Scientist: The target is bacterial cyclic pyranopterin monophosphate synthase.

Its sequence is: MSDELTHLDEQGRARMVDVGAKDATARTAVASALLRMQPETRARLVSGDVPKGDVLATARIAGIQAAKRTPELIPLCHAIALTSVEVHFELDAHDERVVHVRATARAKDRTGVEMEALTAVSIAALTLYDMLKAIDRGMTIEQIALEEKHGGKSGDWVR

The starting minibinder is: RNFKSLKEAVADYRATGEAGDLVRFIADPPAEQQPTLGEELAAMSDEEKNELLAIIARDRRERR

In silico complex, binder last:
């Protein structure tokens, strides 16, 4: 028994594992990133001195687009029909240099949507960097992380 | 203007030629819209999302 391929039958013929028979269930994942900037940069975004509408609208669309493109970017992820991708931007209440980005991905599928949420938040944060870099090249994107997942046989996970 | 959906906001842009309200809606959508912006954008094709991005980019250039 030296055959390490678990998808072979007793005669050595290839057997595909039929994942299509698994039930699709509701899946949710939340990911976050932190964009750190000069306090003056954040103040200009808040005051409207920078066209905040253009910046946030572009970043939201880019993040959602990226979530749908996850299998093109992360080679071993398969395509998932996302039912929603929400992107949220929050000013840190205590640190005037910090903007939080969060992405929530939802689908009804046989696998989770953790990678879709992570991809969405990463590209949204990169898009914010791109659109603000003329006034603050020194910004950093920090702490890209999964925050929550819900659904599936493995159950929920919350950071 | 306050829209109830992205579809409504796009229709207003197409009728008026003015992108400002559409851009504001995408930037800061109402908290309890149906369908949510995230649901509407997830359902859209890449071509449709690229059209929205082009509208935003043109609006940004025209404000300069």

Colleague: All structures and binding outcomes here are computed predictions, not laboratory measurements.

Scientist: What happens with the binder replacements T36H and G38T?

Colleague: The mutant ranks far lower than the starting design. Originally, Thr36 and the backbone of Gly38, both in helix 3, hydrogen-bond to target Glu86, and Gly38 also bonds backbone to backbone with target Val85. The mutant cannot be placed reliably on the target. A branched threonine may crowd that close approach, though His36 could also be responsible.

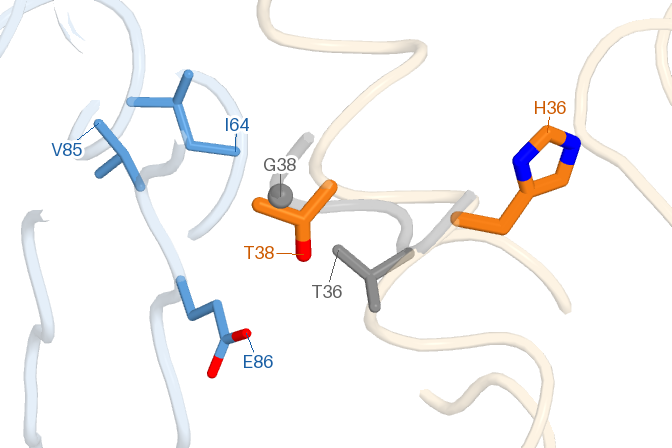
G38T and T36H near target Ile64, Val85 and Glu86, with old side chains gray, new ones orange and target residues blue. The close-ups each come from a single predicted structure, whose polar contacts are dashed; the text follows the consensus of the predictions, so the two can differ.

Scientist: And T36R with G38S, at the same positions?

Colleague: That mutant ranks far higher and becomes the best design so far. Arg36 has no lasting target contact, while Ser38 rests against target Glu86 without glycine's hydrogen bonds. Elsewhere, binder Ala27, Gln34 and Leu41 gain contacts with target Leu56, His88 and Arg60, respectively, while binder Leu37, Glu39 and Ala42 lose some packing. The binder may settle into a better fit, but neither replacement can be credited alone.

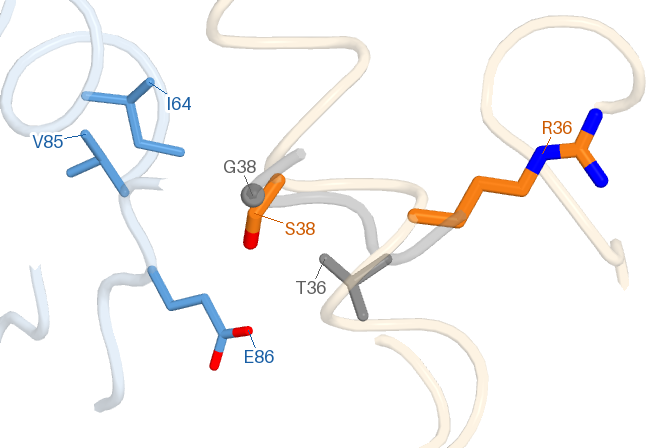
G38S and T36R beside target Ile64, Val85 and Glu86.

Scientist: Carrying those forward, what do S38M and L41E do?

Colleague: They are predicted to diminish binding sharply. Leu41, in helix 3, lies against target Arg60, Ile61 and Ile64, and Ser38 meets target Glu86. The mutant has no dependable bound arrangement. Burying glutamate's charge against two isoleucines is probably costly, and methionine may be too large for position 38.

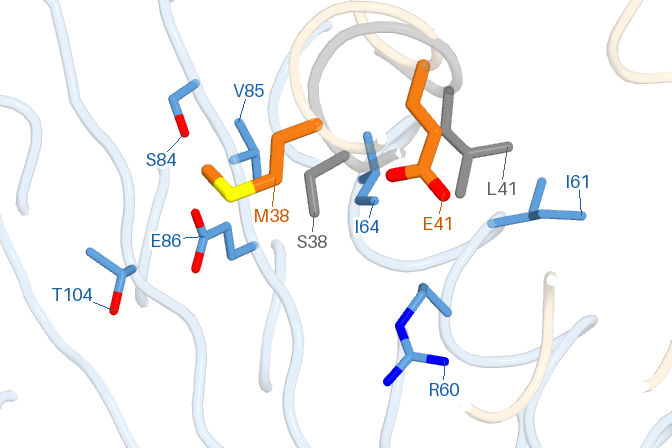
L41E and S38M laid onto the earlier design's pose, near target Arg60, Ile61, Ile64, Val85 and Glu86.

Scientist: How about D46Q and R60H in helix 4?

Colleague: This mutant underperforms the best design so far in silico. Binder Asp46 forms a salt bridge with target Arg69, which Gln46 only grazes. Binder Arg60 forms another with target Asp54; His60 hydrogen-bonds there instead and also reaches target Pro51 and Met131. Binder Asp59 ends up near the similarly charged Asp54. The poorer charge pairing plausibly outweighs the added packing.

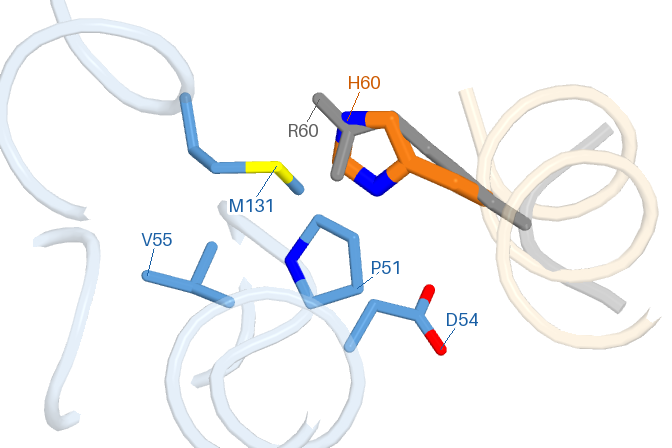
R60H with target Pro51, Asp54, Val55 and Met131.

Scientist: What comes of L41F with L52Q?

Colleague: The model makes it far less likely to bind. Both leucines touch target Ile61, with Leu41 also covering target Arg60 and Ile64, and the mutant's placement is too uncertain to give new contacts. Phenylalanine keeps the hydrophobic character but may not fit, while glutamine brings a polar amide to a nonpolar surface.

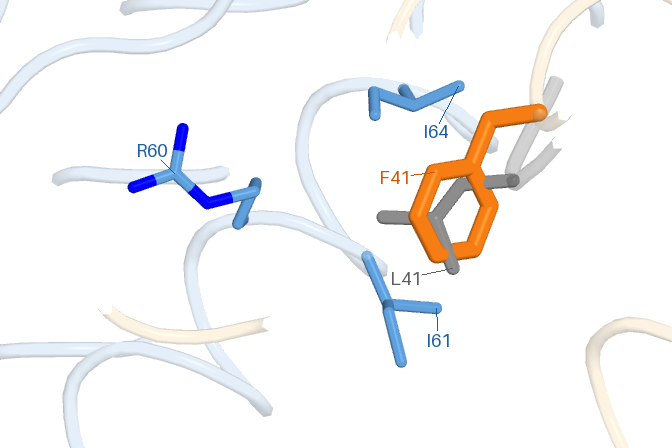
L41F beside target Arg60, Ile61 and Ile64.

Scientist: And if L52I is paired with R60N?

Colleague: It ranks far lower. Ile52 only brushes target Ile61, which leucine sits against. Asn60 still touches target Asp54, with a backbone hydrogen bond, but the salt bridge is gone and binder Asp59 again approaches that negative charge. Binder Ile56 gains contact with target Ala57, apparently too little to compensate.

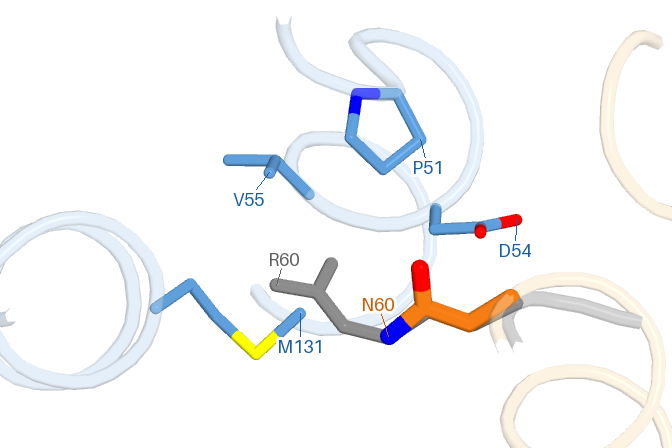
R60N with target Pro51, Asp54, Val55 and Met131.

Scientist: What about I26L in helix 2 and D28K in the following loop?

Colleague: That pair is predicted to bind much worse. Ile26 nestles against target Ala57 and Ile61, its backbone hydrogen-bonding to target Arg60, which binder Asp28 just skims. No reliable complex emerges for the mutant. Leucine's different branching could spoil the fit, or lysine could repel that arginine.

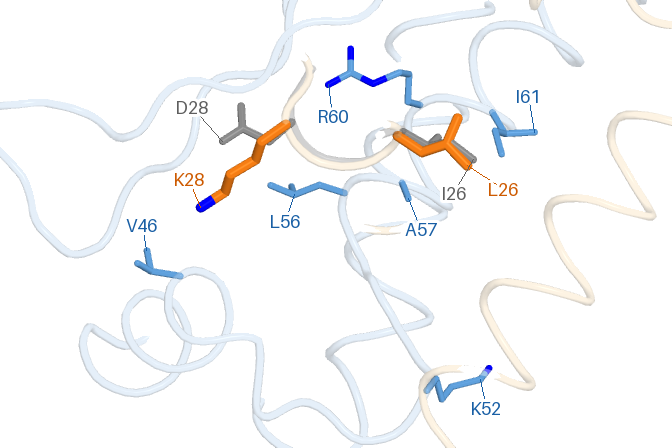
I26L and D28K near target Leu56, Ala57, Arg60 and Ile61.

Scientist: How do L41Y and I56N fare?

Colleague: They underperform by a wide margin in silico. Leu41 covers the target patch around Ile61 and Ile64, and Ile56, in helix 4, leans on target Asp54. Where the mutant would sit is unclear. Tyrosine may be too bulky, as suspected for phenylalanine, and asparagine removes nonpolar surface from the binding face.

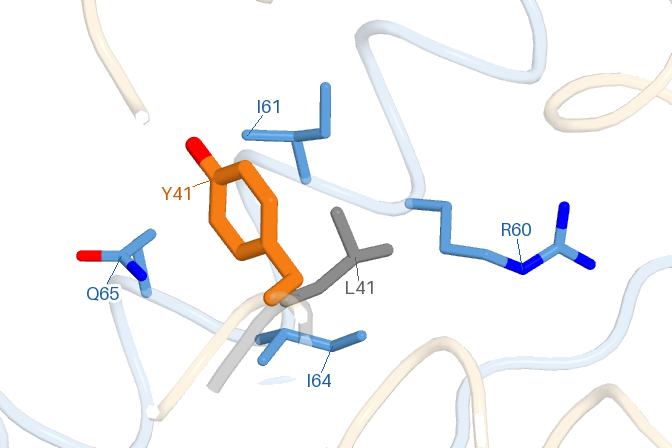
L41Y laid onto the earlier design's pose, with target Arg60, Ile61, Ile64 and Gln65.

Scientist: What is the effect of M44S with I56Y?

Colleague: Predicted binding is much worse. Met44, in the loop before helix 4, hydrogen-bonds through its backbone to target Lys68, while Ile56 meets target Asp54. The mutant finds no trustworthy docking position. Serine has the same backbone atoms but might alter the loop's shape, and tyrosine might crowd the target helix.

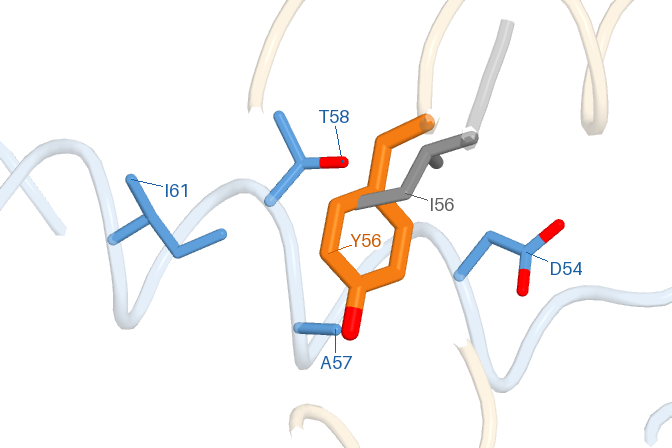
I56Y beside target Asp54, Ala57, Thr58 and Ile61.

Scientist: And P29R with L53P?

Colleague: This mutant ranks far below the best design so far. Binder Pro29 rests on target Arg60 and binder Leu53 on target Ile61; their replacements cannot be positioned with confidence. Proline lacks the backbone amide hydrogen a helix needs, so it probably distorts helix 4. Arg29 could also put one positive charge against another.

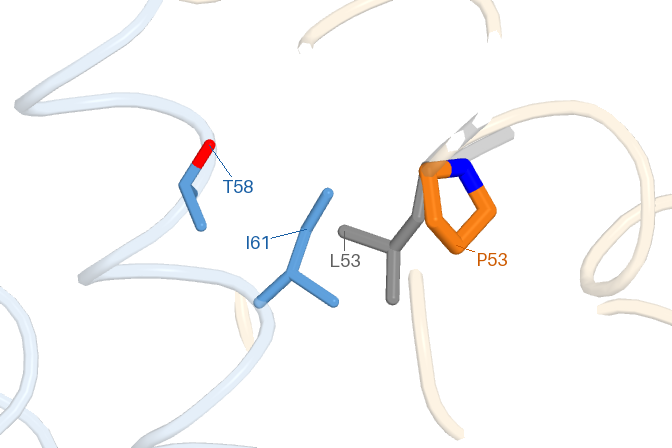
L53P laid onto the earlier design's pose, near target Thr58 and Ile61.

Scientist: What do V23T and M44A give?

Colleague: A design much less likely to bind, by the model. Thr23, in helix 2, keeps valine's contacts with target Gly53 and Asp54, and Ala44 keeps the backbone bond to target Lys68, so the local contacts don't explain it. Among shifts elsewhere, binder Leu52 leaves target Ile61 and binder Leu41 loses its backbone bond to target Gln65.

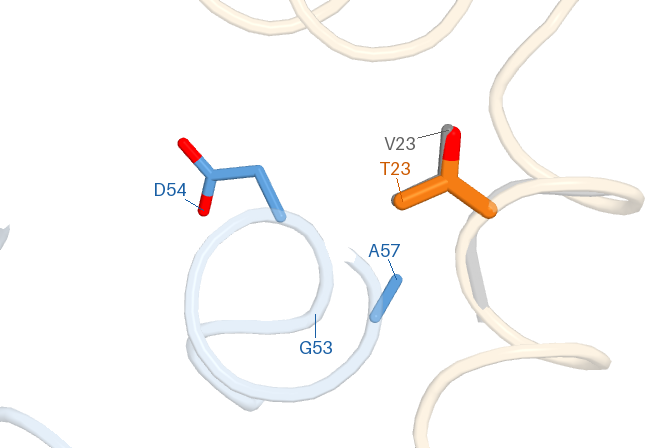
V23T with target Gly53, Asp54 and Ala57.

Scientist: How does K49L with R60W compare?

Colleague: It ranks higher and becomes the best design so far. Binder Lys49 touches target Gln65 but sits near the positive target Arg69; Leu49 removes that like-charge pairing and fits against target Ile61, Gln65 and Lys68. Trp60 gives up the salt bridge to target Asp54 but spreads across target Val50, Pro51, Asp54, Val55 and Met131. Binder Asn50 also gains a hydrogen bond to target Gln65. Broader nonpolar coverage and less repulsion probably help, though their shares cannot be separated.

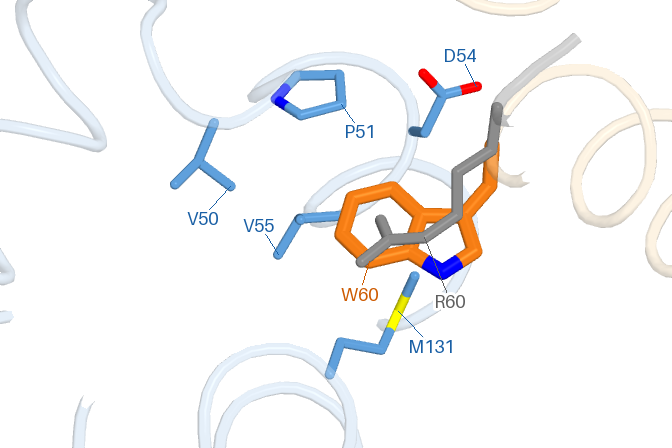
R60W among target Val50, Pro51, Asp54, Val55 and Met131.

Scientist: With Leu49 and Trp60 kept, what about I56L and R63V?

Colleague: They are predicted to diminish binding greatly. Ile56 touches target Asp54 and Ala57, whereas Leu56 shifts to Ala57 and Ile61, and binder Leu52 loses its own contact with Ile61. Binder Arg63 lies against target Pro51 and forms a salt bridge with Asp54, while Val63 makes no lasting contact. That bridge may matter especially now that position 60 is uncharged.

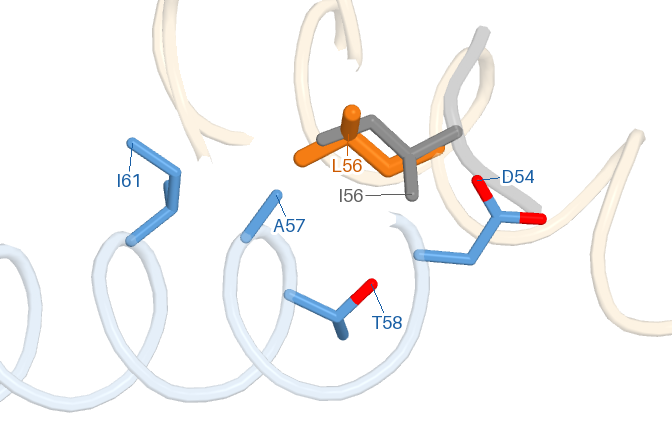
I56L beside target Asp54, Ala57, Thr58 and Ile61.

Scientist: What happens with S38V and L49F?

Colleague: The mutant underperforms heavily in silico. Phe49 keeps leucine's partners and adds target Ile64. In the best design so far, Ser38 makes the backbone bond to target Val85; Val38 loses it, lying against target Ser84 and Glu86, and binder Ala42 loses Ser84. As suspected for threonine, a branched side chain may hold helix 3 off the target strand, although the larger Phe49 could also contribute.

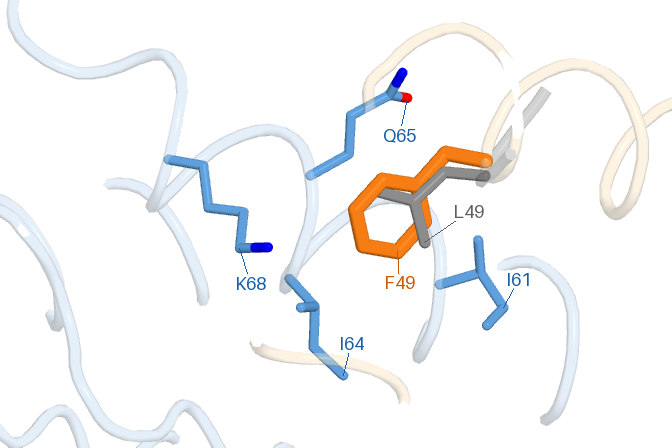
L49F with target Ile61, Ile64, Gln65 and Lys68.

Scientist: And R24E with S38G?

Colleague: That pair is predicted to boost binding, and both replacements are carried forward. Position 24, in helix 2, has no persistent target contact as either residue. Gly38 keeps the backbone bond to target Val85 and drops serine's contact with target Glu86. The contacts offer no clear explanation; glycine may ease the close approach, or the charge reversal may act indirectly.

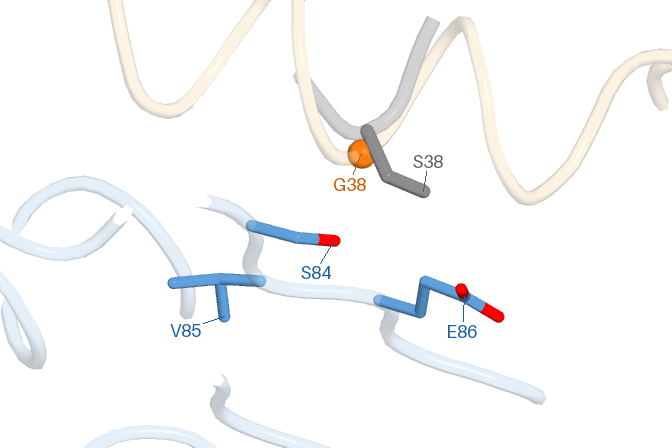
S38G beside target Ser84, Val85 and Glu86.

Scientist: What do I26V and L52V do?

Colleague: The mutant ranks about level with the best design so far, which stays in place. Val26 retains the contacts with target Ala57 and Ile61 and the backbone bond to target Arg60, and Val52 still reaches Ile61. These smaller hydrophobic side chains seem to be tolerated together.

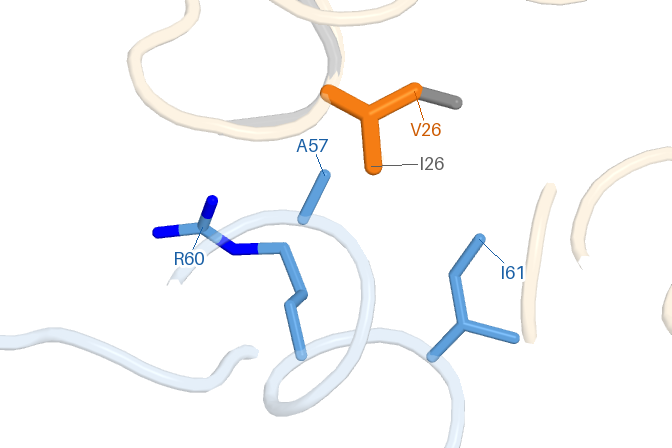
I26V with target Ala57, Arg60 and Ile61.

Scientist: How about E39Y and W60K?

Colleague: This mutant is predicted to bind worse. Position 39, in helix 3, only grazes target Thr83 and Ser84 either way. Lys60 touches just target Asp54, giving up tryptophan's reach over Val50, Pro51, Val55 and Met131, and binder Arg63 also loses Pro51. Uncovering that nonpolar patch is the likelier cause, though the pairing leaves it unproven.

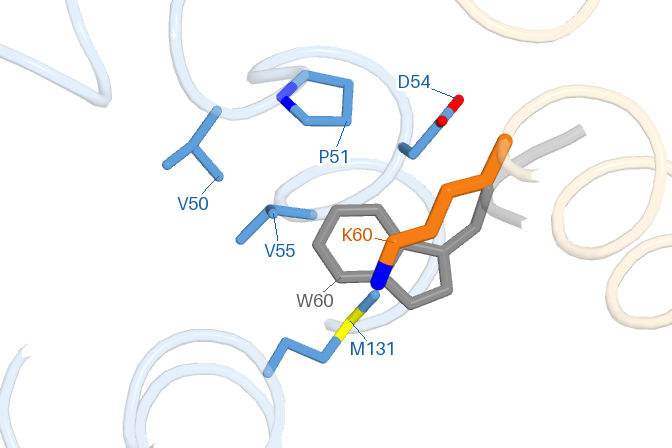
W60K near target Val50, Pro51, Asp54, Val55 and Met131.

Scientist: Which design is best overall?

Colleague: The one carrying R24E, T36R, K49L and R60W, with position 38 back to glycine. It ranks far higher than the start, and its interface is predicted with confidence.

Its sequence is: RNFKSLKEAVADYRATGEAGDLVEFIADPPAEQQPRLGEELAAMSDEELNELLAIIARDWRERR

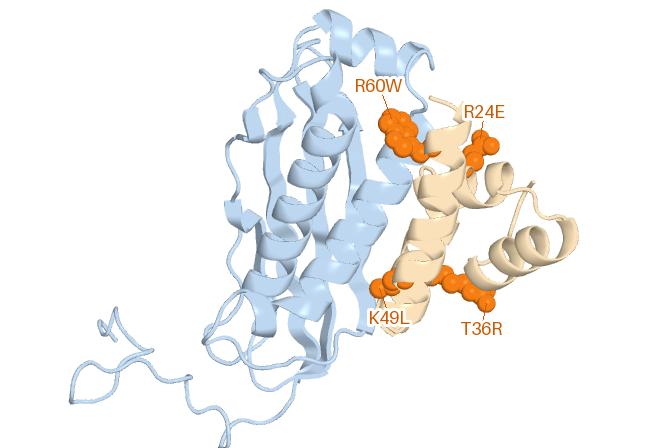
The whole final complex, with the target pale blue, the binder pale orange and side chains that differ from the start as orange spheres.

Scientist: So what does this target want from a binder?

Colleague: The predictions favor an aliphatic face against the target helix bearing Ala57, Ile61 and Ile64, supplied by binder Ile26, Leu41, Leu49, Leu52, Leu53 and Ile56, with valines tolerated at 26 and 52. They favor a broad aromatic side chain at binder position 60, over target Val50, Pro51, Val55 and Met131, and a tiny residue at 38, where the backbone meets target Val85. Complementary charges flank this core: binder Asp46 with target Arg69, and binder Arg63 with target Asp54.

Because the replacements come in pairs, the warnings are inferences. The predictions argue against anything larger than serine at 38, charged or aromatic residues at 41, proline within helix 4, and giving up salt bridges for little packing in return. Even swaps between leucine and isoleucine appear in mutants that rank far lower, so side-chain shape deserves attention alongside hydrophobicity.